Antibody edits against a STAS domain-containing protein

The target was a STAS domain-containing protein from Geobacteraceae, with this sequence: MTEIVFVNDNHITFQGSCSREEAAELHRALVCRLTELVERKAEQAELDLRQVDRIDACGCQLLALFLEDLRRHGITPAACQLGPELAAQVSLLGFSETFSVLPSL

The starting antibody Fv, numbered sequentially along each chain, was: VH: QVQLVQSGAEVKKPGSSVKVSCKASGGLSSNSEVSWVRQAPGQGLEWMGGIFLRLDITNYAQKFQGRVTITADESTSTAYMELSSLRSEDTAVYYCARNDITDPSVFFWGQGTLVTVSS VL: DIQMTQSPSSLSASVGDRVTITCRASQSVSSALNWYQQKPGKAPKLLIYAASSLQSGVPSRFSGSGSGTDFTLTISSLQPEDFATYYCQQQDYDPPTFGQGTKVEIK

Backbone model:
Amino acid sequence: MTEIVFVNDNHITFQGSCSREEAAELHRALVCRLTELVERKAEQAELDLRQVDRIDACGCQLLALFLEDLRRHGITPAACQLGPELAAQVSLLGFSETFSVLPSL
Amino acid sequence: QVQLVQSGAEVKKPGSSVKVSCKASGGLSSNSEVSWVRQAPGQGLEWMGGIFLRLDITNYAQKFQGRVTITADESTSTAYMELSSLRSEDTAVYYCARNDITDPSVFFWGQGTLVTVSS
Amino acid sequence: DIQMTQSPSSLSASVGDRVTITCRASQSVSSALNWYQQKPGKAPKLLIYAASSLQSGVPSRFSGSGSGTDFTLTISSLQPEDFATYYCQQQDYDPPTFGQGTKVEIK
């Protein structure tokens, strides 16, 4: 089984689906990755969602909580990399501000 | 200070249901996760399922899917596990455990609840 | 489900001994591996989380190491209160699964 969230240095890579159907698995993965980043005293993190193929409101809420938890531990979300299709889905769901930590140049 | 206090021991007949409670005396936060783990006499630990309170995300081990229901009431700081269609092999000590996704050092177990299923 | 296999299933040791318990996952679980201690009639107690992080209040004679599939719990100098059963648990994948346990007994 391939990890759906993994960390290399402070680069957090997401893959697969971030939706209600996978929410329990995504939540568990996020808790584990947060714990790893906190224990090694990371100061910044970059989120890479370019390999995520689908997101819904539940997925957005989980990721929003994850971003809030990073900040609560003093870990600055320095960038969130969304593919254009995912960025459109996020905007349609009303979560553009959450991920505007941003962008893309 | 957080303690998890579970409801008392129960004796049940096959085919019935049991509902075990788990109260967090220091409260449950929105970032709390409560898991249920059981241990049959002389056996190891078996994860049954869990709930993440903030988004009401539940997950159940496939073995218990359809028989187990896990809920939480944030206003009373109490989580519940209900297991239906009880069998003698469901005789076990049932534990709740709590972690908090914002603080990995927050981890507590309840004292356990013995459920005995016999005719 | 990810199978967690502990070795040995039981061992006998004397106070002061160095004790090593291993845990192997059927596939990589990264560092998402916990170690618990359980004494008869008691709830489990978390010793190590994230493979190597010592839980608050746990004596420094306990240590954890490993990542991926192979993990080790070490007790550097066994004390009388350390005779118990020890379980590993992976939390990287649903369902989080436990090893079968390792009973540490008085020699």
């Amino acid at each position: 089984m391939t990890e759906i969230v993994f960390v290399n240095d402070n680069h957090i890579t997401f893959q697969g689906s971030c939706s209600r159907e996978e929410a329990a698995e995504l939540h568990r993965a996020l808790v584990c990755r947060l714990t790893e980043l906190v224990e090694r005293k990371a100061e910044q993190a970059e989120l890479d969602l370019r390999q995520v193929d689908r997101i819904d409101a539940c997925g957005c809420q989980l990721l929003a909580l994850f971003l809030e938890d990073l900040r609560r531990h003093g870990i600055t979300p320095a960038a969130c990399q969304l593919g254009p299709e995912l960025a459109a889905q996020v905007s349609l769901l009303g979560f553009s501000e959450t991920f505007s930590v941003l962008p893309s140049l | 200070q957080v303690q998890l206090v579970q409801s008392g021991a129960e004796v049940k007949k096959p085919g019935s249901s049991v509902k075990v409670s788990c109260k967090a005396s220091g409260g449950l936060s929105s970032n709390s996760e409560v898991s249920w783990v059981r241990q049959a006499p002389g056996q190891g630990l078996e994860w049954m399922g869990g709930i993440f309170l903030r988004l009401d995300i539940t997950n159940y081990a496939q073995k218990f899917q359809g028989r187990v229901t896990i809920t939480a009431d944030e206003s009373t700081s109490t989580a519940y596990m209900e297991l239906s269609s009880l069998r003698s092999e469901d005789t076990a000590v049932y534990y709740c455990a709590r972690n908090d996704i914002t603080d990995p050092s927050v981890f507590f177990w309840g004292q356990g609840t013995l459920v005995t299923v016999s005719s | 489900d990810i199978q967690m296999t502990q070795s040995p299933s039981s061992l006998s040791a004397s106070v002061g001994d160095r004790v090593t318990i291993t845990c192997r996952a059927s596939q990589s679980v990264s560092s998402a591996l916990n170690w618990y201690q359980q004494k008869p009639g008691k709830a489990p107690k978390l010793l190590i989380y994230a493979a190597s992080s010592l839980q608050s209040g746990v004596p420094s004679r306990f240590s954890g190491s490993g990542s991926g599939t192979d993990f080790t719990l070490t007790i550097s100098s066994l004390q009388p209160e350390d005779f118990a059963t020890y379980y590993c648990q992976q939390q990287d994948y649903d369902p989080p699964t436990f090893g079968q346990g390792t009973k540490v007994e008085i020699k």

All structures and outcomes here were computed rather than measured, with effects on binding inferred from models of the complex and how their interfaces scored.

We began with the starting design as the reference, and with a candidate carrying light-chain S30->G and D94->L. S30, in CDR-L1, only grazed target R33 and E36. D94, in CDR-L3, lay against target R28, formed a salt bridge with it and hydrogen-bonded to the backbone of target E25. Predicted affinity fell sharply, and the model could not place the antibody reliably. Leucine offers neither charge nor hydrogen bonding, a plausible cause, though the glycine may have contributed.

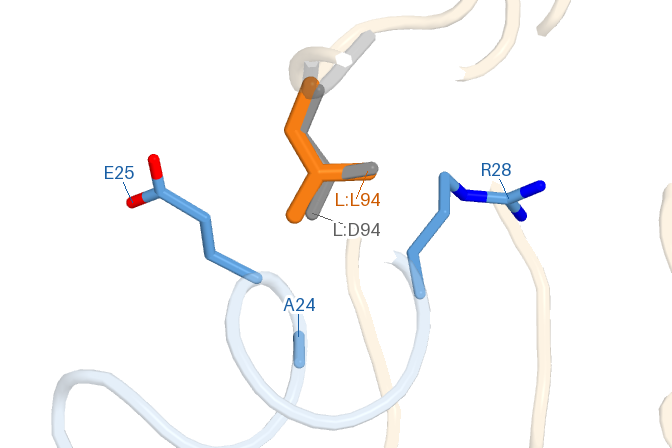
Light-chain D94->L beside target A24, E25 and R28, with the old side chain in gray, the new one in orange and target residues in blue. Dashes in these pictures mark polar contacts in a single prediction; the discussion ignores those that don't recur across predictions.

The next candidate had light-chain Y93->V, at a CDR-L3 tyrosine that rested against target M1. This edit was predicted to impair binding severely, and it left the binding mode uncertain. Valine is short and branches close to the backbone, so it may have lacked the reach of the ring or disturbed the loop.

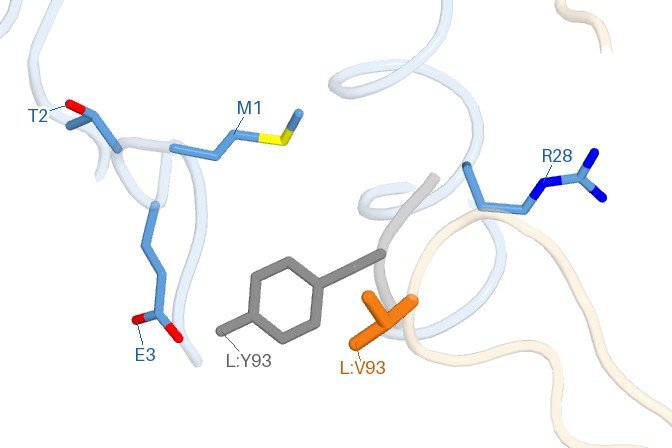
Light-chain Y93->V with target M1, T2, E3 and R28.

In CDR-H2, heavy-chain F52->N came together with R54->F. F52 sat against target H27 and L65, while R54 touched L65 and formed a salt bridge with target E68. The candidate was inferior by the score and had no dependable placement. It gave up both an aromatic contact and a charge pair, and we could not tell which mattered.

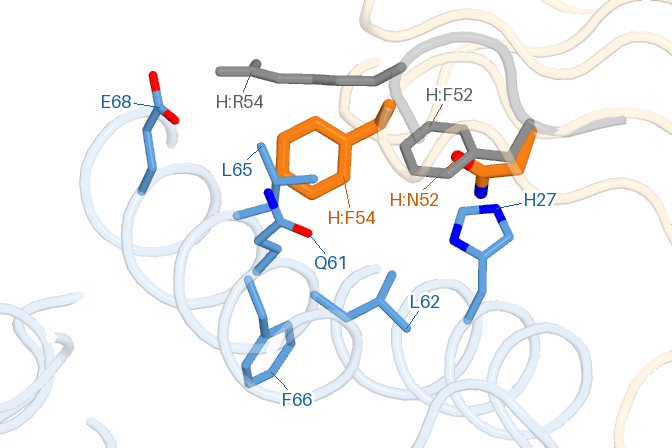
Heavy-chain F52->N and R54->F, laid onto the reference pose, with target H27, Q61, L62, L65, F66 and E68.

Another candidate combined heavy-chain T102->A with light-chain D94->Y. T102, in CDR-H3, made a backbone hydrogen bond to target H73, and D94 was the partner of target R28 and E25. The pair was expected to hurt a great deal, and no trustworthy complex emerged. Alanine can in principle keep a backbone bond, so suspicion fell on the lost aspartate, without proof.

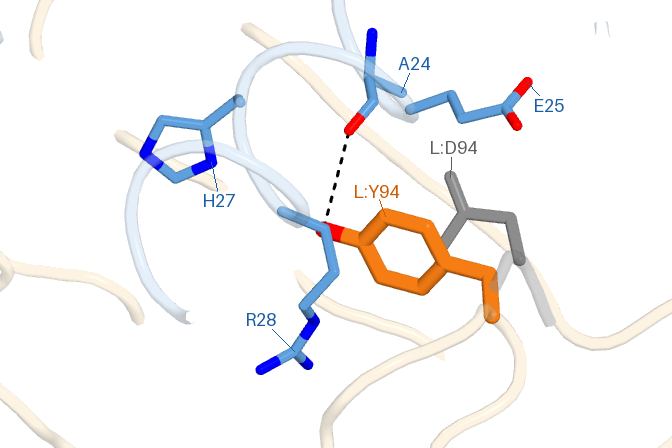
Light-chain D94->Y with target A24, E25, H27 and R28.

Light-chain D92->Y, tried alone, replaced a CDR-L3 aspartate that formed a salt bridge with target R33. Predicted affinity was far lower, with the antibody's position unresolved. A large ring probably made a poor substitute for a short polar group facing that arginine.

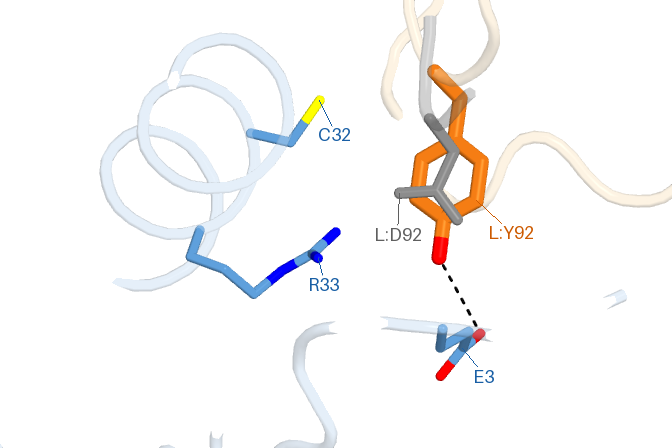
Light-chain D92->Y with target E3, C32 and R33.

Then came heavy-chain R54->M with light-chain D94->N. R54 contacted target L65 and E68, and D94 contacted target E25 and R28. This candidate was greatly inferior by the score, and its docking was unreliable. Both new side chains roughly preserve shape while dropping charge, which suggested that at least one of the salt bridges mattered.

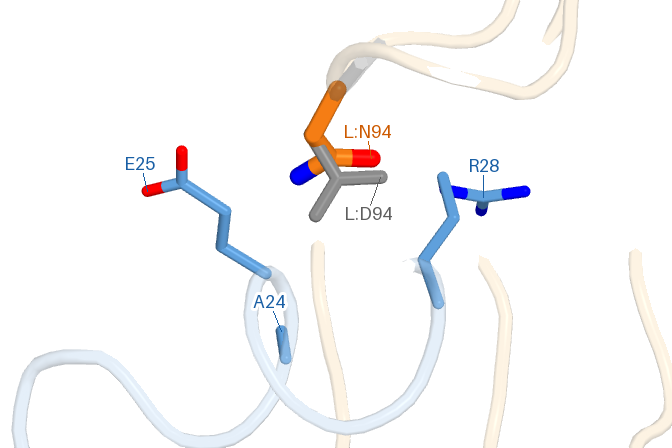
Light-chain D94->N, laid onto the reference pose, with target A24, E25 and R28.

The following candidate changed only light-chain D94->V, again at the residue holding target R28 and the E25 backbone. Predicted affinity dropped steeply, and the model found no convincing arrangement. Here the loss belonged to position 94 alone. Together with the leucine, tyrosine and asparagine candidates, it pointed to a need for the carboxylate opposite target R28.

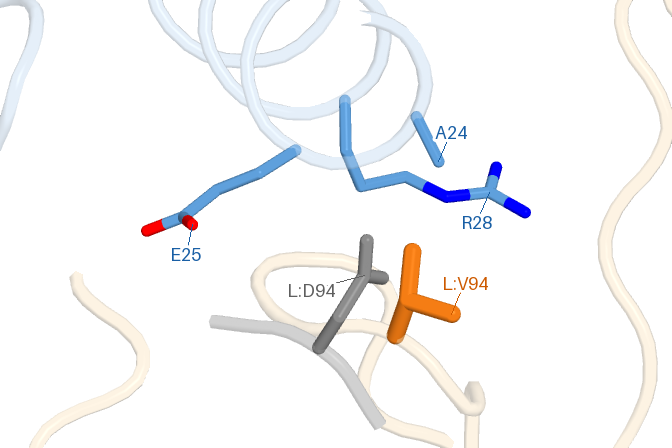
Light-chain D94->V with target A24, E25 and R28.

Back in CDR-H2, we had heavy-chain L55->Y and T58->Y. L55 nestled against target Q61, L62 and L65, whereas T58 just brushed target A24. The edits were predicted to impair binding heavily, and the complex was poorly defined. Crowding of a surface that had accommodated leucine was one possibility, although either tyrosine could have been responsible.

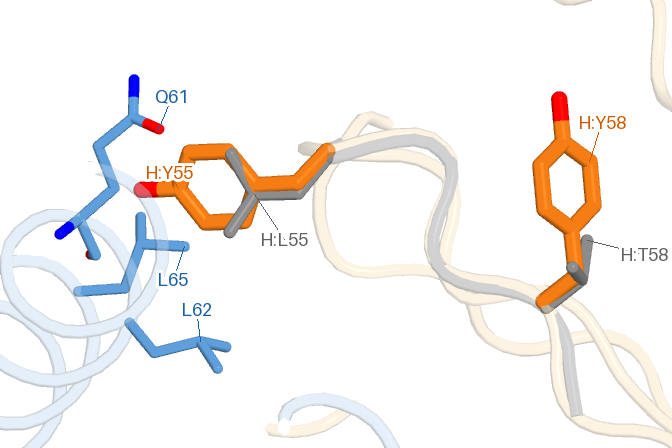
Heavy-chain L55->Y and T58->Y, laid onto the reference pose, with target Q61, L62 and L65.

Light-chain V29->Y altered a CDR-L1 residue with no consistent contact with the target. It was expected to hurt, and the candidate could not be positioned with confidence. Target contacts did not explain this. The residue here commonly points inward to support the loop, so a tyrosine may have distorted it.

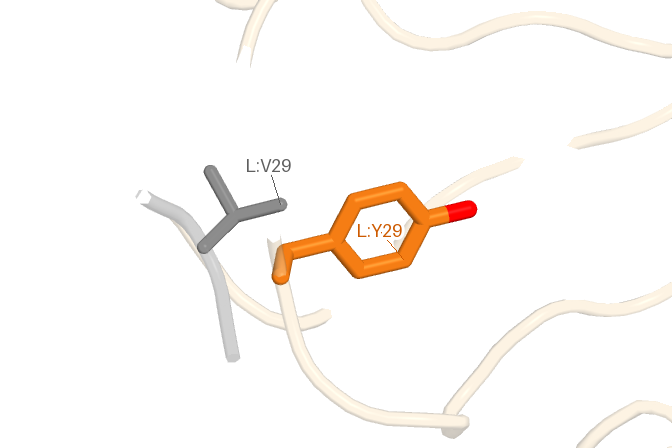
Light-chain V29->Y, with no target residue close enough to be drawn.

In the framework, light-chain Y49->H replaced a tyrosine that lay against target T35 and E39 and hydrogen-bonded to E39. Predicted affinity rose, and this candidate became the reference. The histidine made only glancing contact with target E39, so the contacts did not account for the gain. Perhaps the smaller ring let the rest of the interface settle more comfortably.

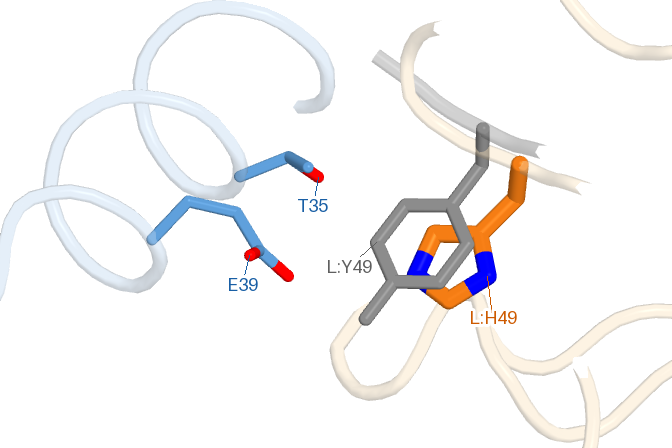
Light-chain Y49->H with target T35 and E39.

With that histidine carried forward, the next candidate added heavy-chain P104->Q and light-chain D92->W. P104, in CDR-H3, leaned on target T35, and D92 paired with target R33. The result was much inferior by the score, with no credible binding geometry. Tryptophan echoed the earlier tyrosine at position 92, but removing the proline could also have loosened CDR-H3.

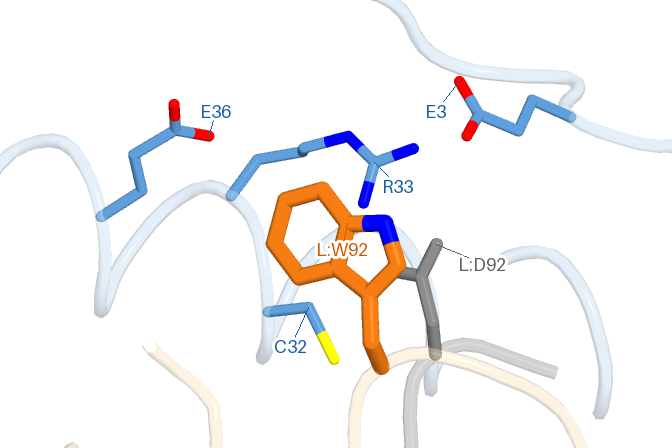
Light-chain D92->W with target E3, C32, R33 and E36.

Heavy-chain F52->D was then paired with heavy-chain I101->V. In this reference both old residues touched target H27, and I101, in CDR-H3, also touched target V31. Predicted affinity fell a long way, and the placement was doubtful. Shortening both side chains at once may have left too little contact around target H27, but neither edit was tested alone.

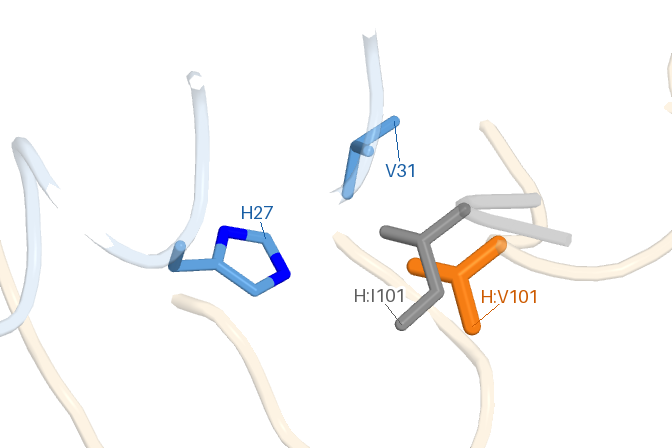
Heavy-chain I101->V, laid onto the reference pose, with target H27 and V31.

Another candidate brought together heavy-chain T102->L and light-chain D92->N. T102 had its backbone hydrogen bond to target H73, and D92 its salt bridge to target R33. The combination was predicted to improve binding and became the reference, joining light-chain H49.

L102 kept the backbone bond and added contact with target D69 and R72, while N92 held target R33 through a hydrogen bond. Elsewhere, heavy-chain E33 now touched and hydrogen-bonded to target H27, and light-chain Q91 hydrogen-bonded to target R28. Leucine's extra reach may have filled unused space, though the credit could not be divided. Position 92 evidently could do without a charge, which suggested that bulk had been the trouble with the aromatic rings.

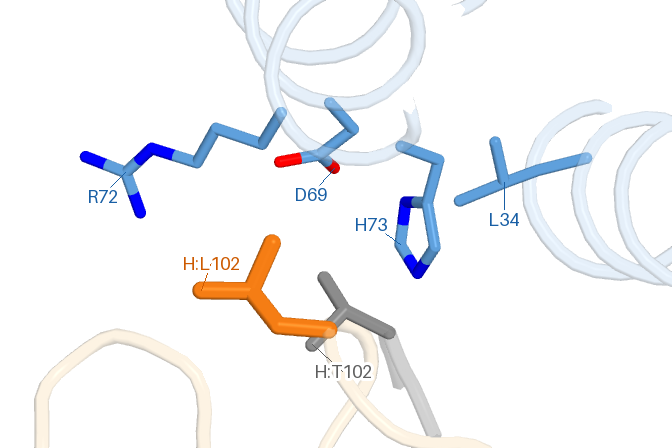
Heavy-chain T102->L with target L34, D69, R72 and H73.

From there, light-chain N92->K changed the asparagine that hydrogen-bonded to target R33. Predicted affinity was lower, so the asparagine stayed. The lysine formed a salt bridge with target E3 and touched target C32, but it also put positive charge close to R33, and light-chain S30 lost a hydrogen bond to target E36. The repulsion and lost bonds probably outweighed the new charge pair.

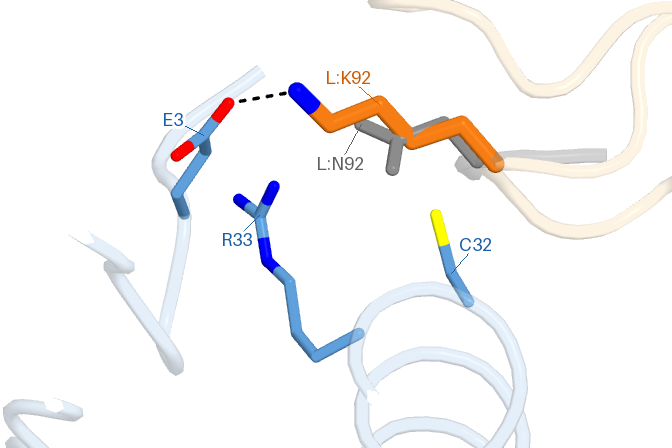
Light-chain N92->K with target E3, C32 and R33.

Heavy-chain F52->D returned in a candidate that also had heavy-chain I57->L. F52 lay against target H27 and L65, and I57, also in CDR-H2, against target A23, A24 and L62. This candidate was superior by the score and became the reference.

D52 touched and hydrogen-bonded to target H27, and L57 contacted target A23 and H27. Heavy-chain L55 also reached H27, while light-chain S31 and H49 gained contact with target E36 and E39, respectively. In exchange, heavy-chain E33 no longer lay against H27, though it kept its hydrogen bond, and heavy-chain R54 and L55 lost touch with target L65 and Q61, respectively. The loop seemed to have regrouped around the target histidine, with a polar partner flanked by leucines. Since F52->D had also appeared in a much poorer candidate, its value may have depended on retaining heavy-chain I101, on L57 or on the edits adopted in between.

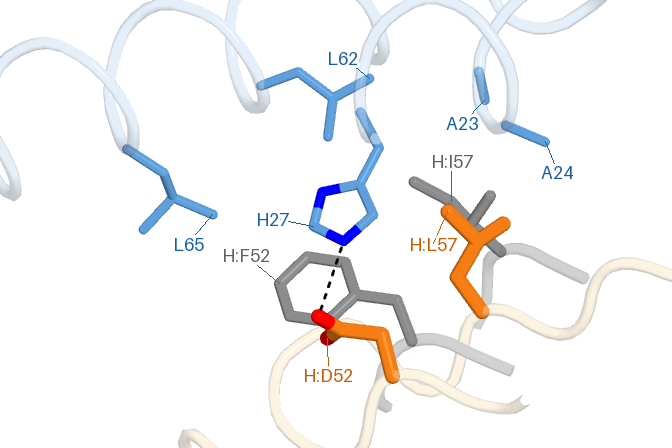
Heavy-chain F52->D and I57->L with target A23, A24, H27, L62 and L65.

That was the best design overall, carrying heavy-chain F52->D, I57->L and T102->L with light-chain Y49->H and D92->N. Its predicted affinity was far higher than at the start, and its interface was modelled with confidence. Its sequence was: VH: QVQLVQSGAEVKKPGSSVKVSCKASGGLSSNSEVSWVRQAPGQGLEWMGGIDLRLDLTNYAQKFQGRVTITADESTSTAYMELSSLRSEDTAVYYCARNDILDPSVFFWGQGTLVTVSS VL: DIQMTQSPSSLSASVGDRVTITCRASQSVSSALNWYQQKPGKAPKLLIHAASSLQSGVPSRFSGSGSGTDFTLTISSLQPEDFATYYCQQQNYDPPTFGQGTKVEIK

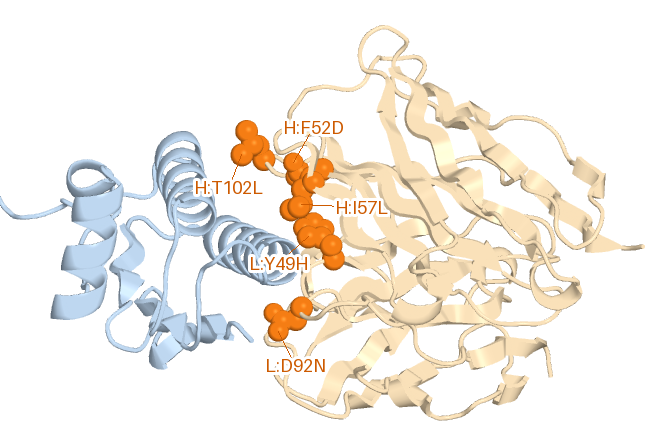
The whole final complex, with the target in pale blue, the antibody in pale orange and side chains that differ from the start as orange spheres.

So what did this target want from a binder? On the light chain, the predictions favored aspartate at 94 against target R28, tyrosine at 93 near the target's N-terminus, and a short polar residue at 92 to accept a hydrogen bond from target R33. They preferred histidine to tyrosine at 49, which in the final model joined light-chain S53 in hydrogen-bonding to target E39.

On the heavy chain, with less certainty because the edits came in pairs, they favored hydrogen-bonding partners for target H27 at 33 and 52, surrounded by leucines at 55 and 57. The best model also had isoleucine at 101 on target V31, leucine at 102 against target D69 and H73, and proline at 104 on target T35. Heavy-chain R54 ended up paired with target D69, although close to the like charge of R72.

The predictions argued against removing the charge at light-chain 94, shrinking light-chain 93 to valine, placing a large ring or a positive charge at light-chain 92, and putting tyrosine at light-chain 29. Every candidate that introduced tyrosine, phenylalanine or tryptophan scored below its reference, so the models favored compact polar partners and well-placed aliphatic side chains over added aromatic bulk.